The target, ribosomal RNA small subunit methyltransferase G from Spirochaetota, has the sequence: MMDLKTGLEMLALESSGERILKLEKFIGEINLWNPRYGLIADGEDIVGRHVIDSLSGLELIRGLRPGRLADVGSGAGFPGIPLAIWMEDVEITLIERSGRRSGFLRNAVLTLGLDNVRVLEKPVEDADGGEGGFDVITFRAWSAVDDNLLDSLGAILAPGGTIAAYKGRRDIIESELKSVSRRLSSKEIRPLKTPGTGDERHMVMLRISD

The starting design, a 76-residue minibinder, has the sequence: MNLEDKTLEELIELYFALVKFLEEELRSRKLNAELKERFRELARRFNEAIAKGDPEEAKEVMKDYVEAMEEYLESL

In silico complex, binder last:
Amino acid sequence: MMDLKTGLEMLALESSGERILKLEKFIGEINLWNPRYGLIADGEDIVGRHVIDSLSGLELIRGLRPGRLADVGSGAGFPGIPLAIWMEDVEITLIERSGRRSGFLRNAVLTLGLDNVRVLEKPVEDADGGEGGFDVITFRAWSAVDDNLLDSLGAILAPGGTIAAYKGRRDIIESELKSVSRRLSSKEIRPLKTPGTGDERHMVMLRISD
Amino acid sequence: MNLEDKTLEELIELYFALVKFLEEELRSRKLNAELKERFRELARRFNEAIAKGDPEEAKEVMKDYVEAMEEYLESL
Repeated sequence: MMDLKTGLEMLALESSGERILKLEKFIGEINLWNPRYGLIADGEDIVGRHVIDSLSGLELIRGLRPGRLADVGSGAGFPGIPLAIWMEDVEITLIERSGRRSGFLRNAVLTLGLDNVRVLEKPVEDADGGEGGFDVITFRAWSAVDDNLLDSLGAILAPGGTIAAYKGRRDIIESELKSVSRRLSSKEIRPLKTPGTGDERHMVMLRISD
Repeated sequence: MNLEDKTLEELIELYFALVKFLEEELRSRKLNAELKERFRELARRFNEAIAKGDPEEAKEVMKDYVEAMEEYLESL
């Protein structure tokens, strides 16, 4: 089990103060509700595998300067809630189809006081992008990047927006992107610092051709 | 609403229904800062009561939650 303060320090993030207290409360609520809702696998290292992994992408996402961000398939709130704690000036929508997980997410947003976050209880296919779409769309632990995924995300992405996907091995990512390369105006594969897992992790940043 | 006869699971169901309603109100209508903090504190108390395994405290928190909700709705 990774120590939260140590993990934040390894990412060069503040490791004391209100933000870490919010993360600790969030972790406590996952543990509280997990027996009823199956938010994460039993015995899983929430800090290392989820919180720190989520925040490993923070610098890259913040560099995109989003006004509006959607976290698709947010699940127990990863990466969306850790990102929301650090990016208080960004409007974050957690898109989650499960009623049970969406209920947990709403509870977390309320108890943590996350005024910049809302929950959209829908499959991404049924979501709407609202006022001009989302500047950044994040997702994690998803299936391959393919035409169906790009269709769904493209429908809610703002013009010039970026898909920022948390993924694993570069060789698998490159194989996936080959099949949709003609649909992309840009693609980047950036390594992430992964103190919590030891696994190869990357941020895949994509823009879809107009 | 009679909360005295509710099981713990029924209280949890009611709690999550109220939380869903509040999230919609926060987005569509601005609650004043004092009411926002009251609802957040009630939510924290409910989660703490569940964590302690204290169904009587959970019930008491839900009574306060319903009262706060009624006051909010009357203010509209």

The site spans two helical stretches of the target, one bearing Glu29, Leu32, Trp33, Arg36 and Tyr37, the other Arg100, Arg106, Asn107, Leu110 and Thr111. It continues through a loop containing Asp115 to a strand containing Arg118. The binder faces this surface with its first two helices. Every structure and every shift in binding described here comes from computation, not experiment. Each step edits the best binder so far, called the reference, which is initially the starting design.

Step 1 combines R27L/F46Y/N47D. Binder Arg27, in helix 1, lies against target Arg118. In helix 2, Phe46 grazes target Trp33, while Asn47 touches target Leu32 and hydrogen-bonds to Trp33 and Asn107. The combination is predicted to impair binding. Leu27 still meets Arg118 and Tyr46 makes no lasting contact, but Asp47 loses the Trp33 bond and sits near target Glu29. Repulsion between these acids may contribute.

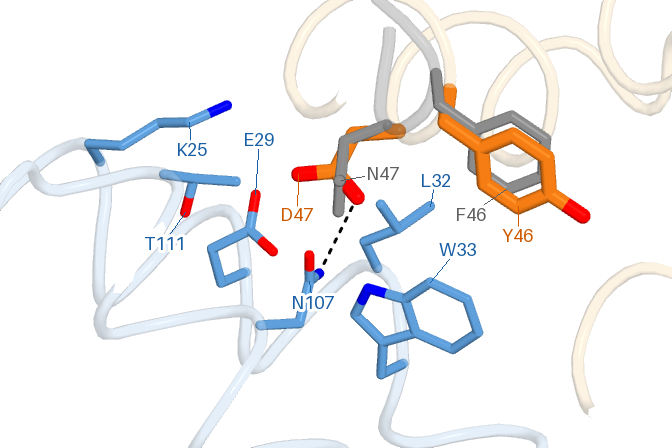
N47D and F46Y near target Glu29, Trp33 and Asn107, with old side chains in gray, new ones in orange and target residues in blue. In every panel, a dashed line is a polar contact in that particular model; a bond that most other predictions lack is treated as absent in the text.

Step 2 introduces E23V/A43R/A51V. Binder Glu23, in helix 1, forms a salt bridge with target Arg106 and a hydrogen bond to the Val119 backbone. Ala43 and Ala51, in helix 2, touch target Leu110 and Leu32, respectively. These edits are predicted to impair binding severely. Val23 gives up the polar contacts and joins Arg43 against Leu110, while Val51 only brushes Leu32. Binder Val19 and Arg40 lose contact with Leu110, suggesting crowding there.

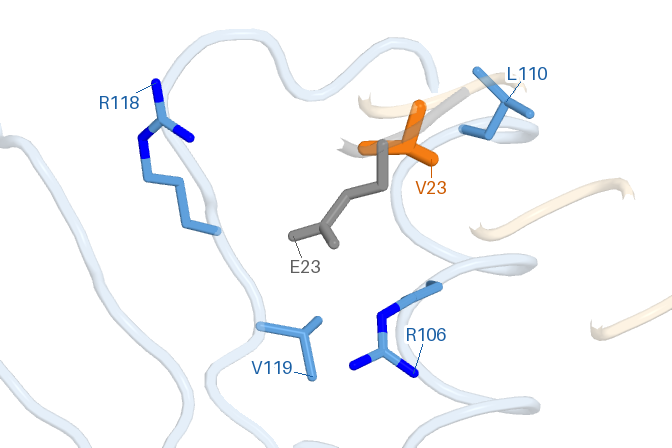
E23V with target Arg106, Leu110 and Val119.

In step 3, Y15S/K20E/A43M, binder Tyr15 initially hydrogen-bonds to target Asn107, its helix 1 neighbor Lys20 lies against target Arg106 and pairs with Glu121, and Ala43 touches target Leu110. Predicted binding is greatly impaired. Ser15 has no steady contact, Glu20 faces the like charge of Glu121, and Met43 spreads across target Asn107, Leu110 and Thr111. The lost ring, the reversed charge and the added bulk could each be responsible.

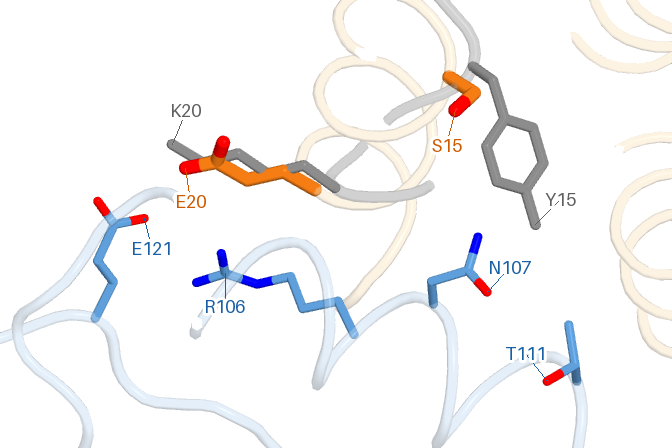
K20E and Y15S with target Arg106, Asn107 and Glu121.

Step 4 makes F16V/V19Y/N47D. In binder helix 1, Phe16 rests against target Trp33, Tyr37, Gly103 and Asn107, and Val19 against target Arg106 and Leu110. Binder Asn47 bonds to Trp33 and Asn107. Together the edits are predicted to impair binding. Val16 loses Asn107, which Tyr19 now reaches, and Asp47 keeps its hydrogen bonds but again neighbors target Glu29. That repulsion and the smaller side chain at position 16 are both plausible costs.

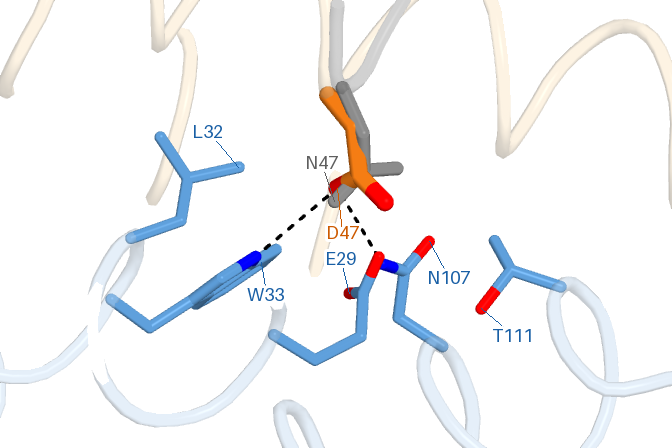
N47D among target Glu29, Leu32, Trp33 and Asn107.

Step 5 applies I12V/K20Q/F46Y. Binder Ile12, in helix 1, contacts target Trp33 and Arg36, while Lys20 pairs with target Glu121 and Phe46 skims Trp33. A large impairment of binding is predicted. Val12 no longer reaches Arg36, Gln20 loses the salt bridge, and Tyr46 remains marginal. Binder Asn47 also trades its Trp33 bond for one to target Glu29, so a looser fit around Trp33 may be part of the cause.

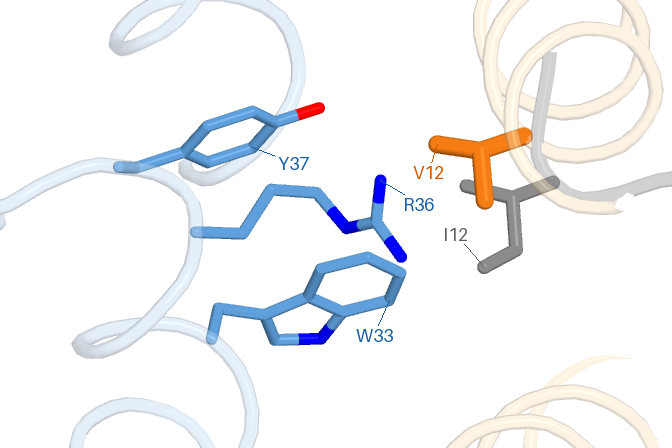
I12V beside target Trp33, Arg36 and Tyr37.

Step 6 is the single edit R40Q, in helix 2, where the arginine touches target Leu110 and Gly113 and forms a salt bridge with Asp115. Predicted binding is essentially unchanged, and the reference stands. Gln40 stays against Leu110 and hydrogen-bonds to its backbone, while binder Lys36 takes over the pairing with Asp115, which probably compensates.

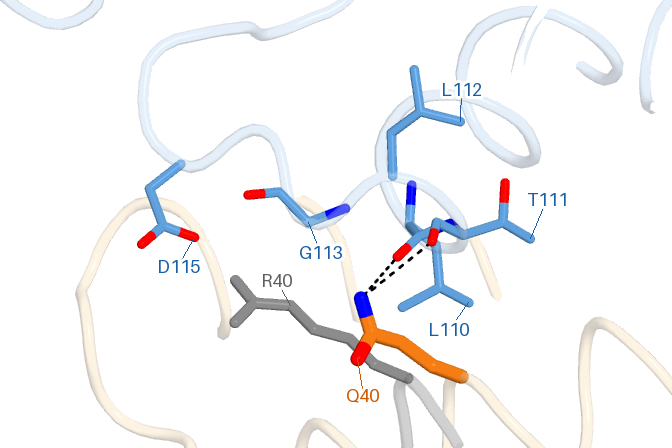
R40Q with target Leu110, Gly113 and Asp115.

Step 7, R40L, replaces the same partner of target Asp115 with leucine. This edit is predicted to impair binding. Leu40 retains only the contact with target Leu110, and no substitute salt bridge appears. Comparison with glutamine suggests that the arginine is dispensable when other polar contacts replace its own.

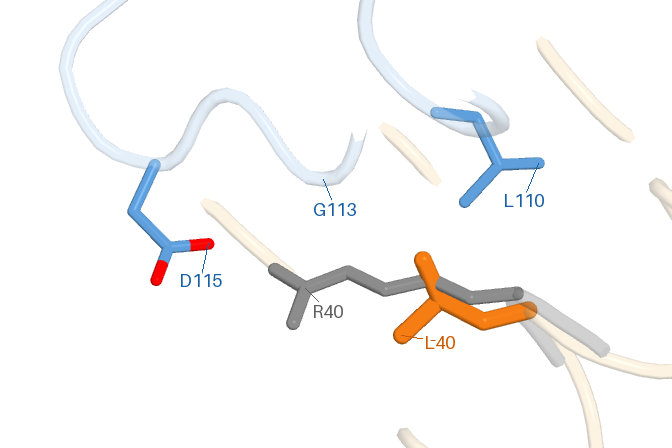
R40L with target Leu110, Gly113 and Asp115.

Step 8, E23T, changes the binder glutamate that engages target Arg106 and the Val119 backbone. Binding is predicted to stay about the same, and the edit is not kept. Thr23 rests against Arg106 without the salt bridge or the backbone bond, implying that these interactions bring little net benefit.

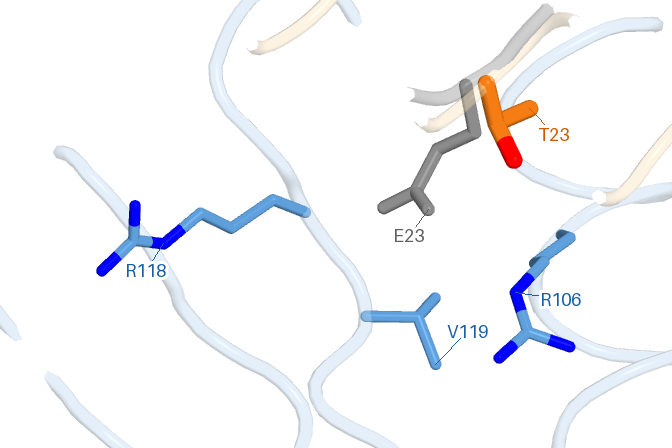
E23T near target Arg106, Arg118 and Val119.

Step 9, N47S, shortens the binder asparagine that touches target Leu32 and bonds to Trp33 and Asn107. The edit is predicted to improve binding, and this design becomes the reference. Ser47 lies against Trp33 and hydrogen-bonds to target Glu29, Trp33 and Asn107. Elsewhere, binder Glu9 switches from target Arg36 to Arg100, and binder Leu8 meets Arg36. A small, neutral hydroxyl can both donate and accept hydrogen bonds, so it probably fits here better than asparagine while avoiding the repulsion aspartate encounters.

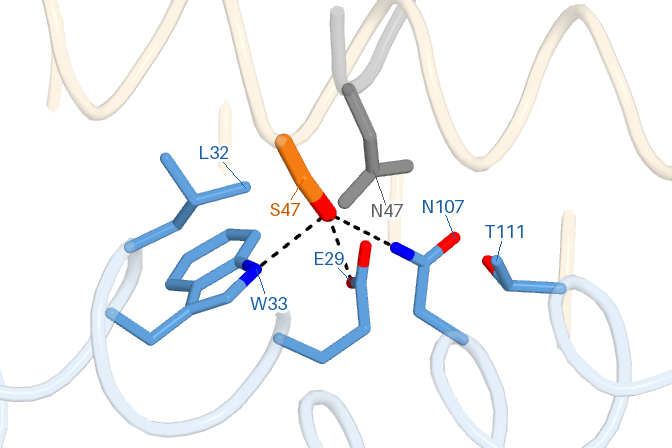
N47S among target Glu29, Trp33 and Asn107.

Step 10 adds V19L to the N47S design, in which binder Val19 touches only target Arg106. No appreciable change in binding is predicted, so valine stays. Leu19 extends to target Asn107, but the extra contact seems to be worth little.

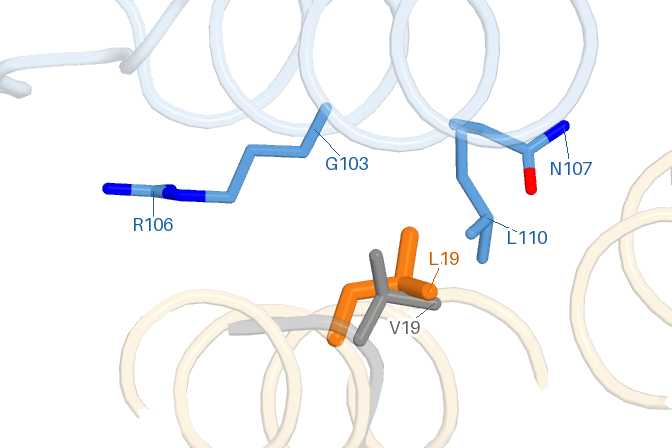
V19L with target Arg106, Asn107 and Leu110.

Step 11 brings F16L/F39Y/E48D. Binder Phe16 contacts target Trp33, Tyr37 and Gly103. In helix 2, Phe39 touches target Leu110 and Glu48 grazes target Leu32. The set is predicted to impair binding. Leu16 loses Tyr37, Tyr39 only skims Leu110, and Asp48 remains peripheral. As in step 4, the result is consistent with a preference for an aromatic ring at position 16, although neither step isolates it.

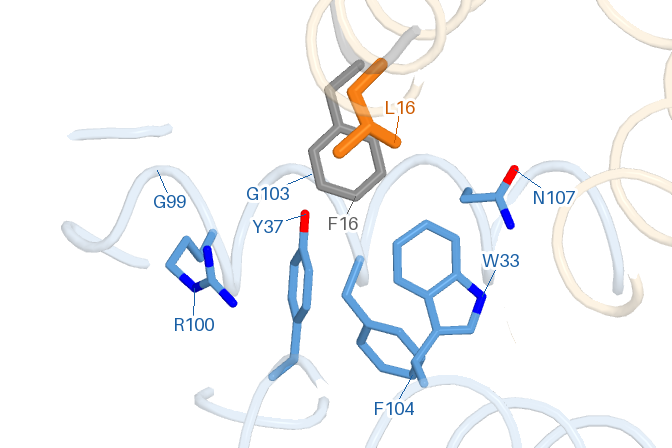
F16L with target Trp33, Tyr37 and Gly103.

Step 12 makes L22T/E23T/R27F along helix 1. Binder Leu22 touches target Leu110, Glu23 engages target Arg106, Arg118 and Val119, and Arg27 lies against the similarly charged Arg118. These edits are predicted to improve binding, and all three join N47S in the reference. Thr22 and Thr23 both contact Leu110, with Thr23 retaining Arg106. Phe27 spreads over target Glu91, Asn116, Val117 and Arg118, and binder Leu26 gains target Leu114 and Asp115. Replacing a repulsive charge with a broad ring is a plausible explanation, since E23T alone is neutral in step 8, but the credit belongs to the group.

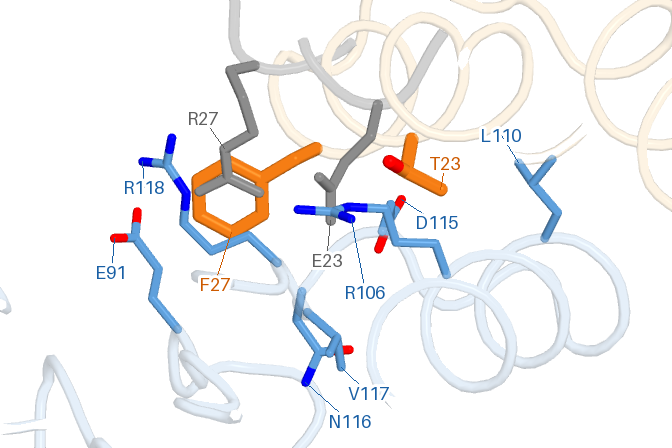
R27F and E23T with target Glu91, Arg106, Leu110 and Arg118, the old binder superimposed on the new pose.

Step 13, L8F, enlarges a helix 1 residue that leans on target Arg36. Predicted binding holds level, and the reference is retained. Phe8 meets the same arginine while binder Ile12 loses target Trp33, so the ring appears to offer no net advantage.

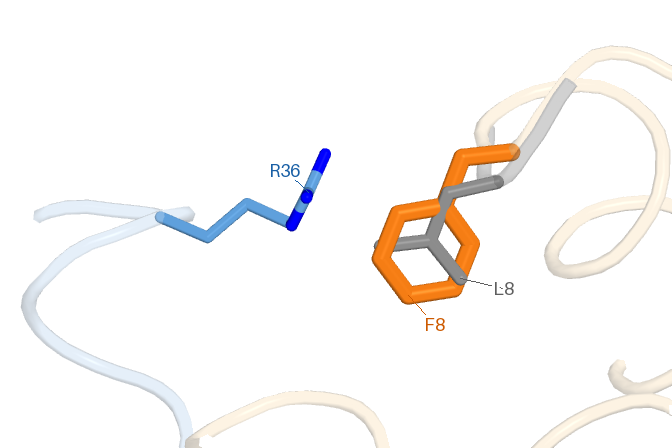
L8F beside target Arg36.

In step 14, R44K, the original helix 2 arginine makes only glancing contact with target Glu29 and Thr111. The exchange is predicted to leave binding much as it is and is not adopted. Lys44 is equally peripheral and carries the same charge, which probably explains the tolerance.

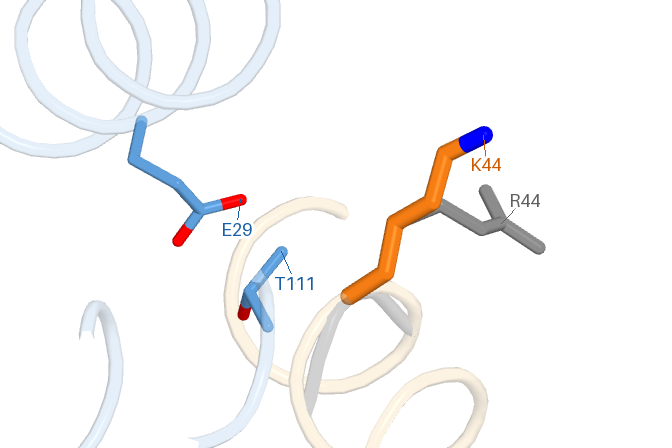
R44K near target Glu29 and Thr111.

Step 15 introduces V19I, where binder Val19 now contacts target Arg106 and Leu110. The predicted effect on binding is negligible, and valine remains. Ile19 keeps both partners and adds target Asn107, suggesting room for a slightly larger aliphatic group but no need for one.

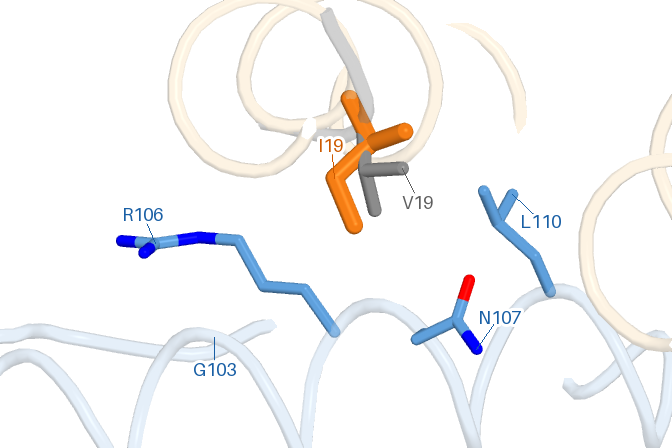
V19I with target Arg106, Asn107 and Leu110.

Step 16 combines V19L/K20E/A33D. Binder Val19 touches target Arg106 and Leu110, Lys20 lies against Arg106, and Ala33, in helix 2, has no steady target contact. Binding is predicted to be comparable, leaving the reference in place. Leu19 adds target Asn107, Glu20 touches Arg106 without forming a salt bridge, and Asp33 stays off the interface. Lys20 has no bridge to target Glu121 in this reference, which may make charge reversal easier to accommodate than in step 3.

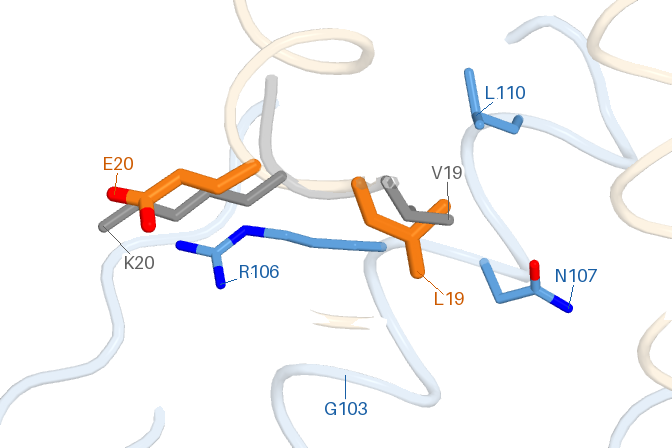
V19L and K20E with target Arg106, Asn107 and Leu110.

Step 17 applies E9Y/I50P/A51L. Binder Glu9, in helix 1, pairs with target Arg100, while Ile50 and Ala51, in helix 2, touch target Trp33 and Leu32, respectively. The edits are predicted to impair binding. Tyr9 loses steady contact, Leu51 keeps Leu32, and Pro50 keeps Trp33 and gains a backbone hydrogen bond to target Arg36. The lost salt bridge and the tendency of proline to disrupt helices are both possible causes.

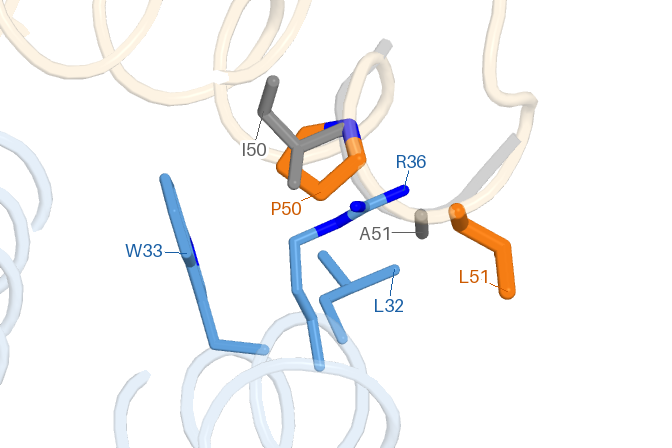
I50P and A51L with target Leu32, Trp33 and Arg36.

The best design is that of step 12, carrying L22T/E23T/R27F/N47S. Its interface is modelled with confidence, and its edits are predicted to improve binding greatly over the start. Its sequence is: MNLEDKTLEELIELYFALVKFTTEELFSRKLNAELKERFRELARRFSEAIAKGDPEEAKEVMKDYVEAMEEYLESL

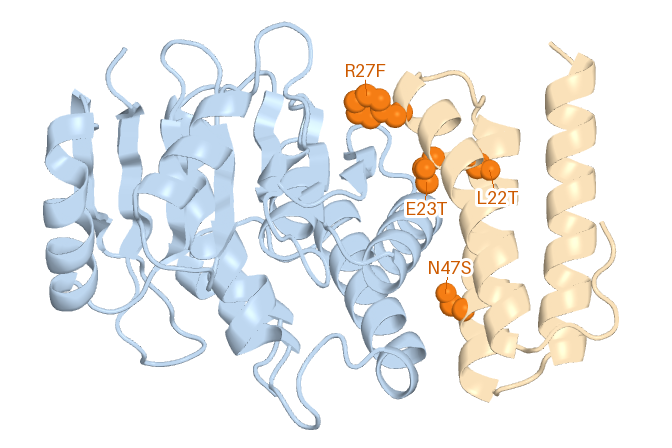
The final complex, with the target in pale blue, the binder in pale orange and side chains that differ from the start as orange spheres.

For this target, the predictions most clearly favor a small, neutral hydrogen-bonding residue at binder position 47, where serine links target Glu29, Trp33 and Asn107. They also favor, as a group, threonines at positions 22 and 23 against target Leu110 and phenylalanine at 27 over target Asn116 to Arg118. Evidence from combined edits supports keeping binder Ile12, Tyr15 and Phe16 as large side chains around target Trp33 and Asn107, a small residue at 43, and an acid at 9 opposite target Arg100. Position 40 appears to suit a polar side chain, with a basic binder residue nearby to pair with target Asp115, whereas positions 8, 19 and 44 accept conservative edits without predicted gain. The predictions argue against leucine at 40 and, less certainly because these edits never occur alone, against aspartate at 47, bulk at 43, smaller side chains at 12, 15 and 16, and proline at 50.